The binder covered a largely hydrophobic surface of the Escherichia coli 3'-5' exoribonuclease, formed by short helices and the loops beside them. Aromatic and aliphatic side chains filled the middle of this patch, while charged residues and exposed backbone groups lined its edges.

Target sequence: MNDLMIDTETTGTSHHSGIISFAAAFFNPDTGDKGDSIYLRLDWVSATRNGAVIDPETFCFWLEQSTETRLEAVRKDECVSERDGTYALINFIEQHADIRRVRVWAKSPVFDCSLIRDMCDRSIGVNASAEMLWPFWNERDVRTVEGLATHLGIPLPYTRKDVTHHALNDVMGQIRNVTTVFAALRGVTEV

Starting sequence of the 64-residue minibinder: MKRREQERADAAAIAELQEAIRNAGPGDEDAVRDLAIDLVRDRPLSFPTSQILIYLYLEYFYAN

Predicted structure:
Amino acid sequence: MNDLMIDTETTGTSHHSGIISFAAAFFNPDTGDKGDSIYLRLDWVSATRNGAVIDPETFCFWLEQSTETRLEAVRKDECVSERDGTYALINFIEQHADIRRVRVWAKSPVFDCSLIRDMCDRSIGVNASAEMLWPFWNERDVRTVEGLATHLGIPLPYTRKDVTHHALNDVMGQIRNVTTVFAALRGVTEV
Amino acid sequence: MKRREQERADAAAIAELQEAIRNAGPGDEDAVRDLAIDLVRDRPLSFPTSQILIYLYLEYFYAN
Repeated sequence: MNDLMIDTETTGTSHHSGIISFAAAFFNPDTGDKGDSIYLRLDWVSATRNGAVIDPETFCFWLEQSTETRLEAVRKDECVSERDGTYALINFIEQHADIRRVRVWAKSPVFDCSLIRDMCDRSIGVNASAEMLWPFWNERDVRTVEGLATHLGIPLPYTRKDVTHHALNDVMGQIRNVTTVFAALRGVTEV
Repeated sequence: MKRREQERADAAAIAELQEAIRNAGPGDEDAVRDLAIDLVRDRPLSFPTSQILIYLYLEYFYAN
């Protein structure tokens, strides 16, 4: 498999937002087959020390949680550092593909991939994302493919309202949507 | 608004939270939290100042 779907849960909508968690899964868009997956929770609180930002409203929602819940947000047995999370993603990709050739899908890469690159650069070193991650021209946008489905009247099997909010569930749903469009378009070219 | 008025509001919010943290003892944690919410949500702060307040509170919370 040479296609990777990613999703992030974040501390806001800034291109410098912290990443709360991320998920990634390999898939084959031609067959719909799913490969191995990863899910990690990150220490987004310590990321603010390195320049990650938090939307003020997201912070206020966090403050309104119980003391126990807030302490648990960054427990070491449930979270990893941004640096360890970046290396874990790189190692996961390299187990299954050439990271310099893998196609990376997100909804949208201008947000999710940008945040992962920002995390890599802030935790490993300036320009580390350009040297260690996939090339940006291998990024693919789920929103563009879903937009084709809307224009062509192709029903999509997944919306975020259909499942509990979790980055891995979103990854699996996005894979289903992309593969549904690929299958529909393949049927058109056979006529 | 003038830049000076924004700078004074920002500085006052930072000073309020710093003072509350400095004076906080056992049992004051809810009061510090409630102040942080009021400052971040209800004050017309610059975005950089909101990040300073967030950082100050996170340092306080994880120190206790």

All structures and binding outcomes described here were computed, and none was measured in an experiment.

The starting design met the target with its second and third helices. Binder V40, I54, Y57 and L58 gathered around target F59, and binder F61 and Y62 lay against target W62 and its neighbours. Salt bridges joined binder R41 to target E64 and binder E59 to target R49. Each mutant was made from the best design so far, called the template, and compared with it.

The first mutant combined I to M at position 54 with E to Y at position 59, and predicted binding was sharply reduced. Methionine kept the isoleucine's contacts with target I54 and F59 and also reached P56. Tyrosine lay against target V45 and R49 and hydrogen-bonded to the arginine, but the salt bridge was gone. A neutral ring may have been a poor replacement for a negative charge beside R49, although the methionine could also have contributed. The starting design remained the template.

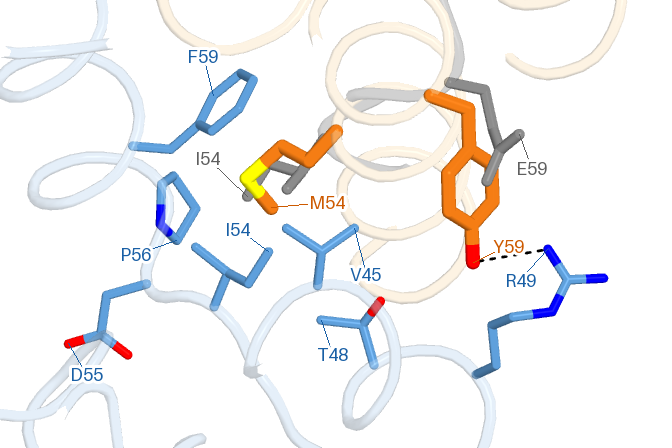
I to M at position 54 and E to Y at position 59 near target V45, R49, I54, P56 and F59, with old side chains in gray, new ones in orange and target residues in blue. Here and below, any dashes link polar atoms that lie close in one sampled model; only those that persist from model to model count as bonds in the text.

For R to P at position 41 with Y to F at position 62, binding was expected to fall steeply. Proline still touched target C60 but could not pair with E64, and it generally strains a helix. Phenylalanine stayed against target V45 and V74, losing the contact with W62 and the tyrosine's hydrogen bond to the backbone of R70. Each substitution removed a polar interaction, so either could have accounted for the fall, and neither was kept.

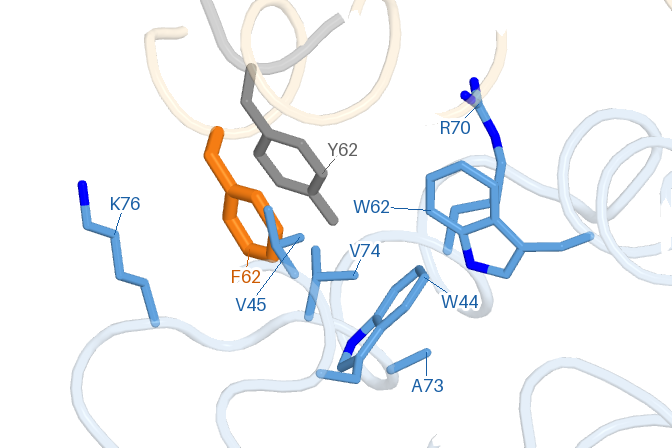
Y to F at position 62, with target V45, W62, R70 and V74 among the surrounding residues.

The mutant carrying K to S at position 2, S to K at position 50 and Y to Q at position 55 was predicted to be beneficial. Position 2 lay in a loop and made no lasting contact with either side chain. On the third helix, lysine rested against target P56, which serine had only grazed, and glutamine touched target T48 where tyrosine had leaned on R49. Nearby, binder L58 traded target V45 for W44, and binder Y62 gained a contact with target D43 and a hydrogen bond to the backbone of W44. This comparison could not divide the credit, and all three substitutions entered the template.

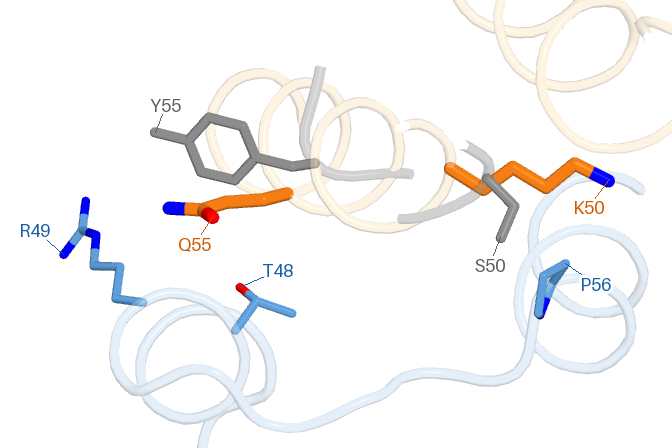
Y to Q at position 55 and S to K at position 50, beside target T48, R49 and P56.

After R to H at position 41 and F to S at position 61, modelled binding was much weaker. Histidine touched target C60 in place of the salt bridge to E64. Phenylalanine had sat among target W62, R70 and L71, whereas the small serine made no steady contact, and binder Y57 also lost its hydrogen bond to target R70. Uncovering that surface was a plausible cost, though it could not be separated from the lost charge pair. The template stood.

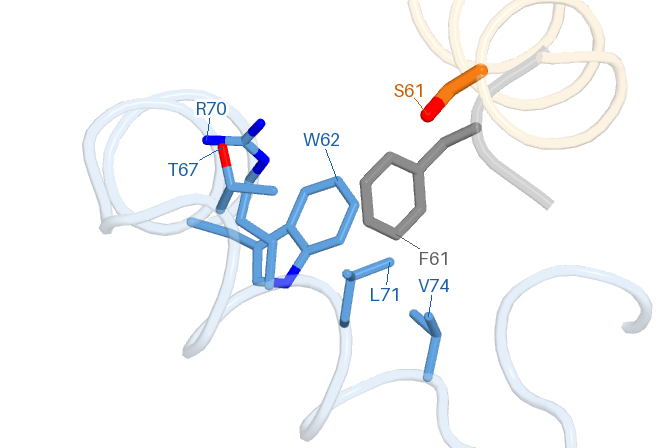
F to S at position 61, facing target W62, T67, R70, L71 and V74.

With R to I at position 33 and F to Y at position 61, binding was expected to rise. Isoleucine, on the second helix, kept the contact with target L63 and removed a positive charge from beside target R70. Tyrosine preserved the ring's packing against target W62 and L71 and extended to V74 and K76. It hydrogen-bonded to the backbone of V74, while its own backbone bonded to K76. Either substitution offered a reasonable explanation at this stage, and both were carried forward.

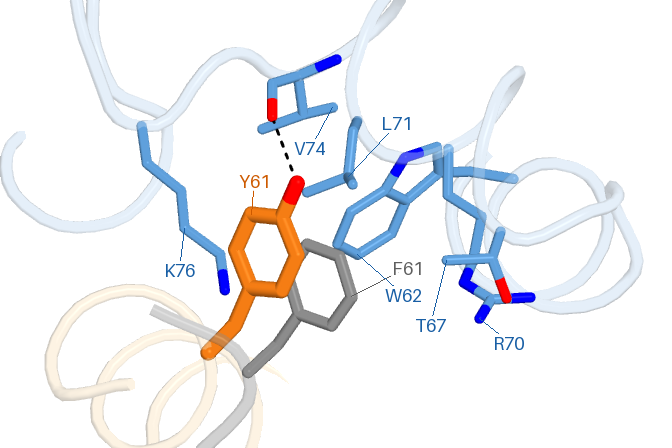
F to Y at position 61, with target W62, L71, V74 and K76 nearby.

The computed verdict on Q to R at position 55 was that it made little difference. Glutamine touched target T48 and R49 in this template, and arginine did the same. The site appeared to accept another long, flexible polar side chain, even a positive one next to R49. Glutamine was retained.

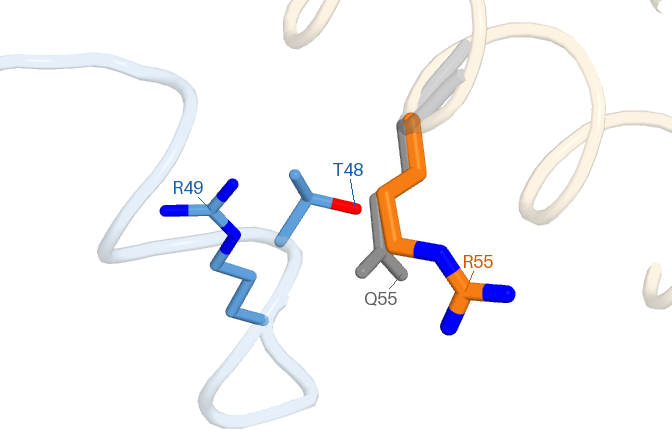
Q to R at position 55, next to target T48 and R49.

Predicted binding improved after I to R at position 33, which restored the starting residue. Isoleucine had touched only target L63, whereas arginine lay along both L63 and R70 and hydrogen-bonded to the L63 backbone. Its longer reach apparently outweighed any repulsion from R70, and this mutant became the template. It differed from the template preceding the paired substitutions at 33 and 61 only by binder Y61. The earlier gain could therefore be assigned to the tyrosine, which had more than offset an unfavorable isoleucine.

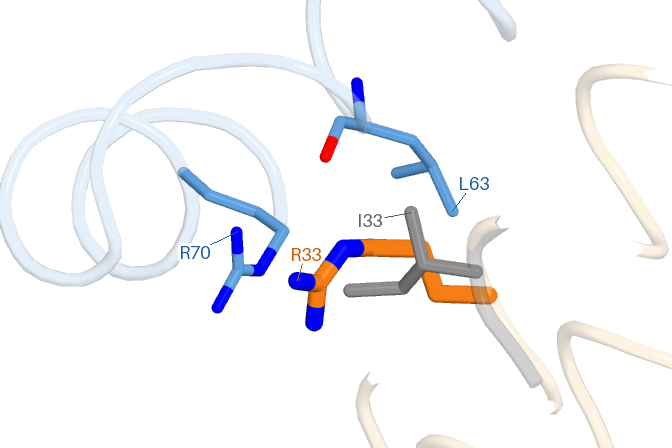
I to R at position 33, alongside target L63 and R70.

For A to I at position 36, Q to K at position 55 and Y to V at position 61 together, the prediction was a large fall in binding. Isoleucine made fuller contact with target F59 than alanine had, and lysine kept glutamine's contact with T48. Valine, however, touched only target V74, giving up L71, K76 and the hydrogen bonds made by Y61. Binder V40 also lost target F59. The missing tyrosine seemed the likeliest cause, though it was not tested alone, and the mutant was set aside.

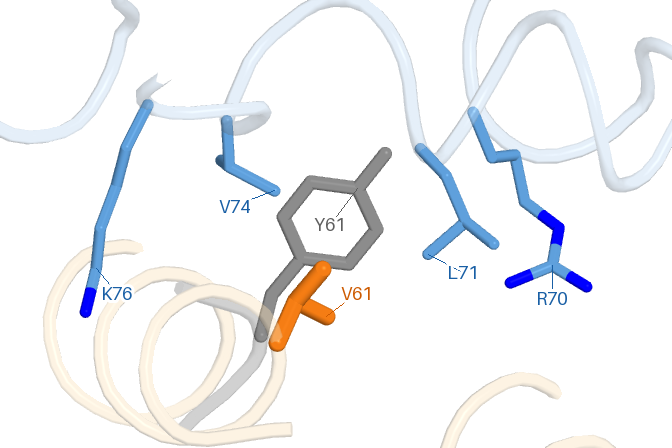
Y to V at position 61, near target R70, L71, V74 and K76.

Pairing L to I at position 58 with Y to N at position 61 was computed to be strongly detrimental. Isoleucine, which branches closer to the backbone than leucine, held on to target W44 and V45 but no longer met F59. Asparagine merely brushed target V74 and reproduced none of the tyrosine's hydrogen bonds, suggesting that a polar group was of little use there without the ring's reach. Both substitutions thinned the interface, and neither was adopted.

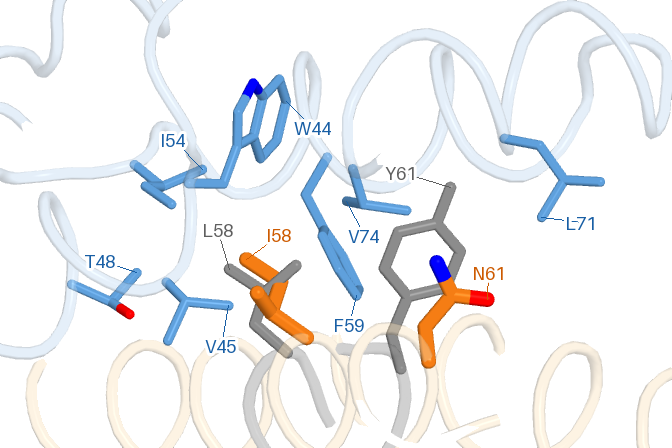
L to I at position 58 and Y to N at position 61, with target W44, V45, F59, L71 and V74.

Modelled binding was essentially unchanged after R to M at position 33. Methionine lay against target L63 and R70 as arginine had, with neither the backbone hydrogen bond nor the like charge. Given the poorer result for isoleucine, this suggested that the position mainly needed a long, flexible side chain able to span both residues. The template kept its arginine.

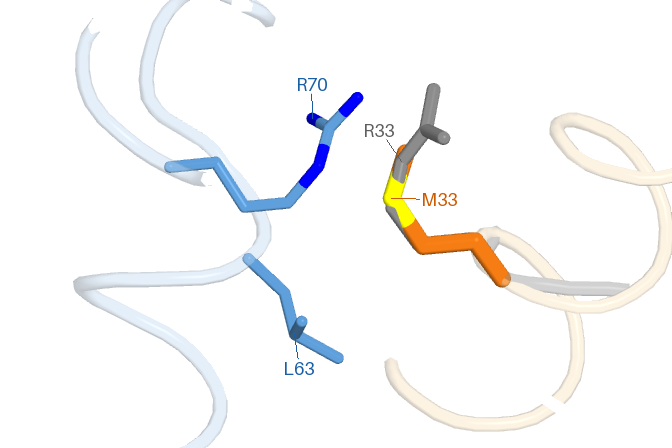
R to M at position 33, beside target L63 and R70.

For L to A at position 45 with A to S at position 63, binding was expected to hold. Position 45 lay in the loop between the binder's contacting helices, and position 63 near the end of the third helix. Neither engaged the target consistently before or after, which fitted the neutral result. The substitutions were not carried forward.

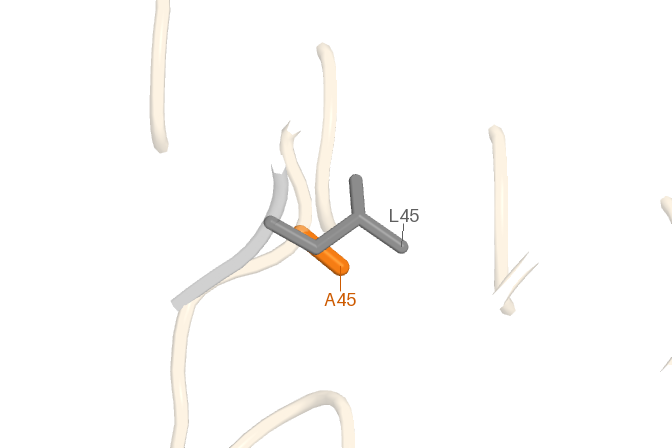
L to A at position 45, with no target residue close enough to be drawn.

The mutant with I to K at position 54 and E to R at position 59 was predicted to bind far more weakly. In the template, binder I54 nestled against target I54, P56 and F59, while binder E59 touched target V45 and paired with R49. The mutant could not be placed reliably on the target, so its contacts were unknown. In the old arrangement, it would have pushed a charge into a hydrophobic patch and set one arginine against another, either of which might have disrupted the interface. The template was unchanged.

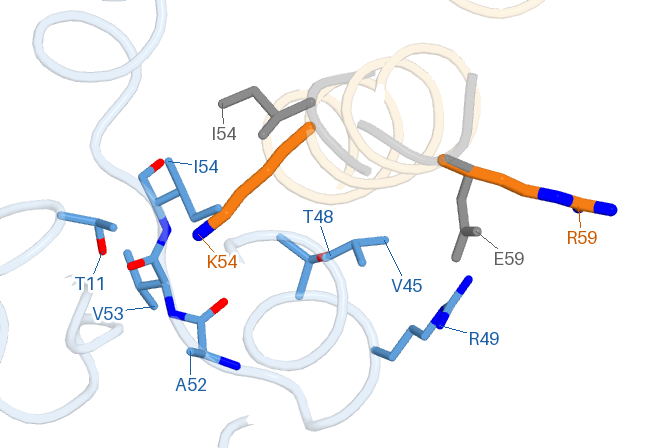
I to K at position 54 and E to R at position 59, with the mutant laid onto the template's pose near target V45, T48, R49, V53 and I54.

After I to L at position 37 and Y to Q at position 61, computed binding was greatly reduced. Leucine met the same target residues as isoleucine, namely C60, L63 and E64. Glutamine found no stable contact where tyrosine had engaged target L71, V74 and K76, and binder R33 lost its hydrogen bond to target L63. The contacts pointed to position 61 as the more probable source of the loss, without clearing the leucine. Both substitutions were dropped.

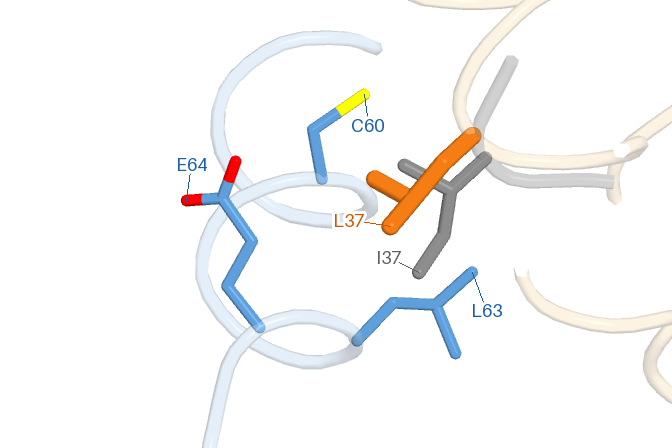
I to L at position 37, against target C60, L63 and E64.

With V to M at position 40 and K to V at position 50, binding was expected to fall. The compact valine at 40 had fitted against target P56, F59 and C60, and methionine lost P56 from that set. Valine at 50 still touched P56, as lysine had. Elsewhere, binder Y57, L58 and Y61 gained contact with target W62, while binder Y62 lost its hold on target R75. These mixed changes gave no clear explanation, and the template stayed as it was.

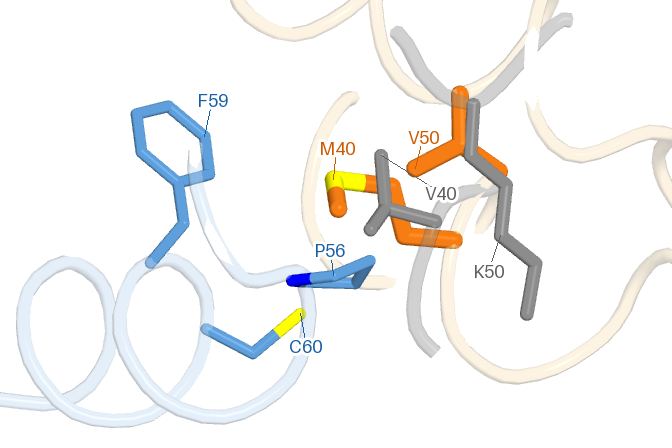
V to M at position 40 and K to V at position 50, around target P56, F59 and C60.

The combination of Y to F at position 57 and E to K at position 59 was predicted to be detrimental. Phenylalanine preserved the tyrosine's contacts with target F59 and L63. Lysine lost the salt bridge to target R49 and only skimmed V45. A new salt bridge between binder E29 and target K76 apparently did not compensate. Charge reversal was the more likely cause, although the substitutions were not separated, and neither was retained.

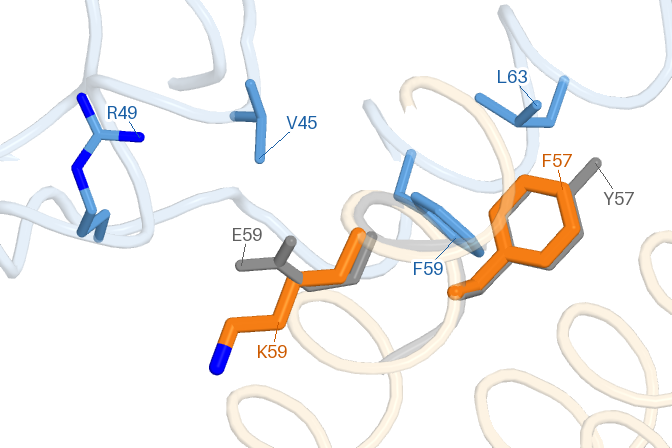
Y to F at position 57 and E to K at position 59, with target V45, R49, F59 and L63.

The next mutant carried Q to Y at position 51, Q to N at position 55 and Y to N at position 62, and its predicted binding was much reduced. Tyrosine at 51 rested on target V53 but gave up glutamine's hydrogen bond to the backbone of target I54. The shorter asparagine at 55 fell away from target T48. At 62, tyrosine had touched target D43, V45, V74, R75 and K76 and bonded to the backbones of W44 and R75, whereas asparagine made only glancing contact with V45 and R49. That was the most extensive loss, but all three substitutions may have mattered, and none was kept.

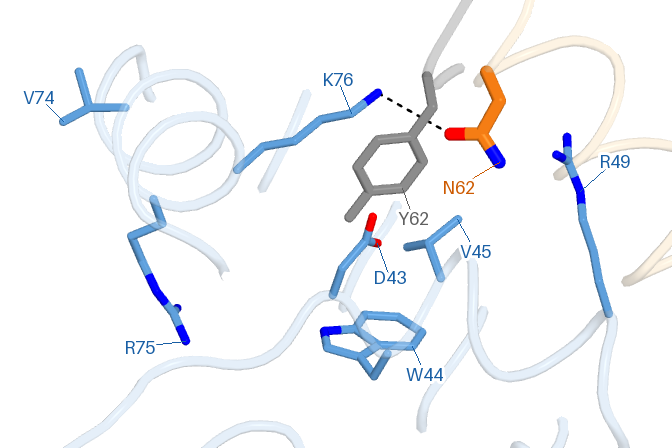
Y to N at position 62, among target D43, W44, V45, R49, V74, R75 and K76.

For R to W at position 41, binding was expected to stay about level. Tryptophan exchanged the salt bridge with target E64 for packing against E57 and C60. Either the bridge contributed little or the broad ring made up for it. This suggested that the earlier proline and histidine mutants had suffered from more than the loss of that bridge. Arginine remained in the template.

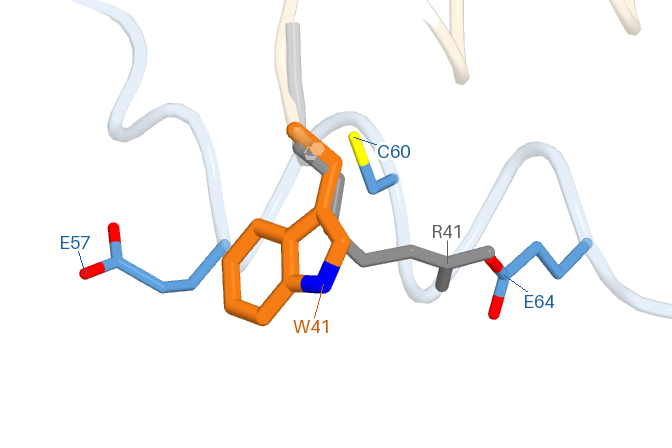
R to W at position 41, near target E57, C60 and E64.

The computed effect of Q to Y at position 55, a return to the starting residue, was detrimental. Tyrosine touched target V45, T48 and R49 where glutamine had touched only T48, so the extent of contact did not explain the result. Since arginine had been tolerated, a rigid ring may have suited this polar edge less well than a flexible chain. The result supported a role for glutamine in the earlier gain from three substitutions, and it stayed in place.

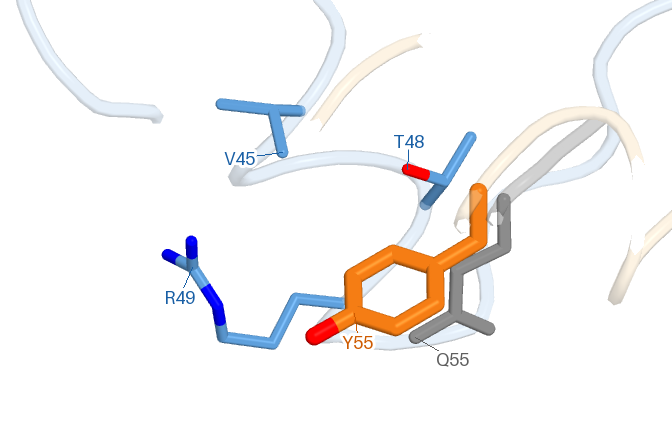
Q to Y at position 55, beside target V45, T48 and R49.

The best design overall was the template obtained when arginine returned to position 33. It differed from the start by K to S at position 2, S to K at position 50, Y to Q at position 55 and F to Y at position 61. Its predicted binding was far better than that of the starting design, and its interface was modelled with confidence.

Final sequence: MSRREQERADAAAIAELQEAIRNAGPGDEDAVRDLAIDLVRDRPLSFPTKQILIQLYLEYYYAN

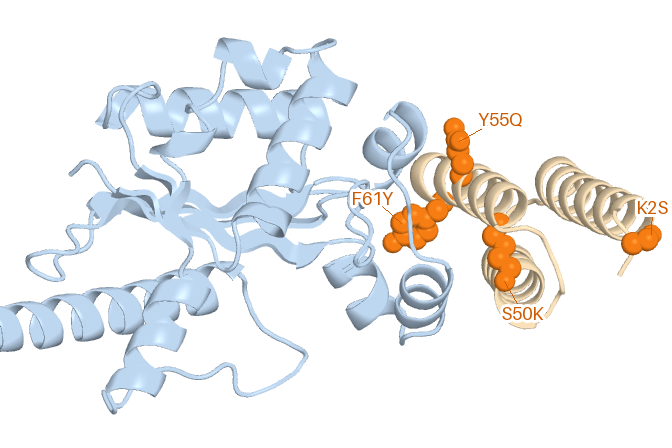
The whole final complex, with the target in pale blue, the binder in pale orange and the side chains that differ from the start as orange spheres.

Taken together, the predictions favored a binder with a hydrophobic centre and well-placed polar groups around it. Binder V40, I54, Y57 and L58 covered target F59, flanked by binder I37 on target L63 and binder F47 on target V53 and P56. Tyrosines at binder positions 61 and 62 combined ring packing with hydrogen bonds to the target backbone, and the preference for tyrosine over phenylalanine at 61 was shown in isolation. The case for binder Y62, for an acidic residue at 59 opposite target R49, and for glutamine at 51 beside the backbone of target I54 rested on mutants with several substitutions.

The edges allowed more choice. The predictions favored a long side chain such as arginine or methionine at binder position 33 and a flexible polar one such as glutamine or arginine at 55, and they accepted either arginine or tryptophan at 41. They disfavored isoleucine at 33 and tyrosine at 55, along with every mutant that removed the ring at 61 or 62, replaced the acid at 59, put a charge at 54 or introduced proline into the second helix.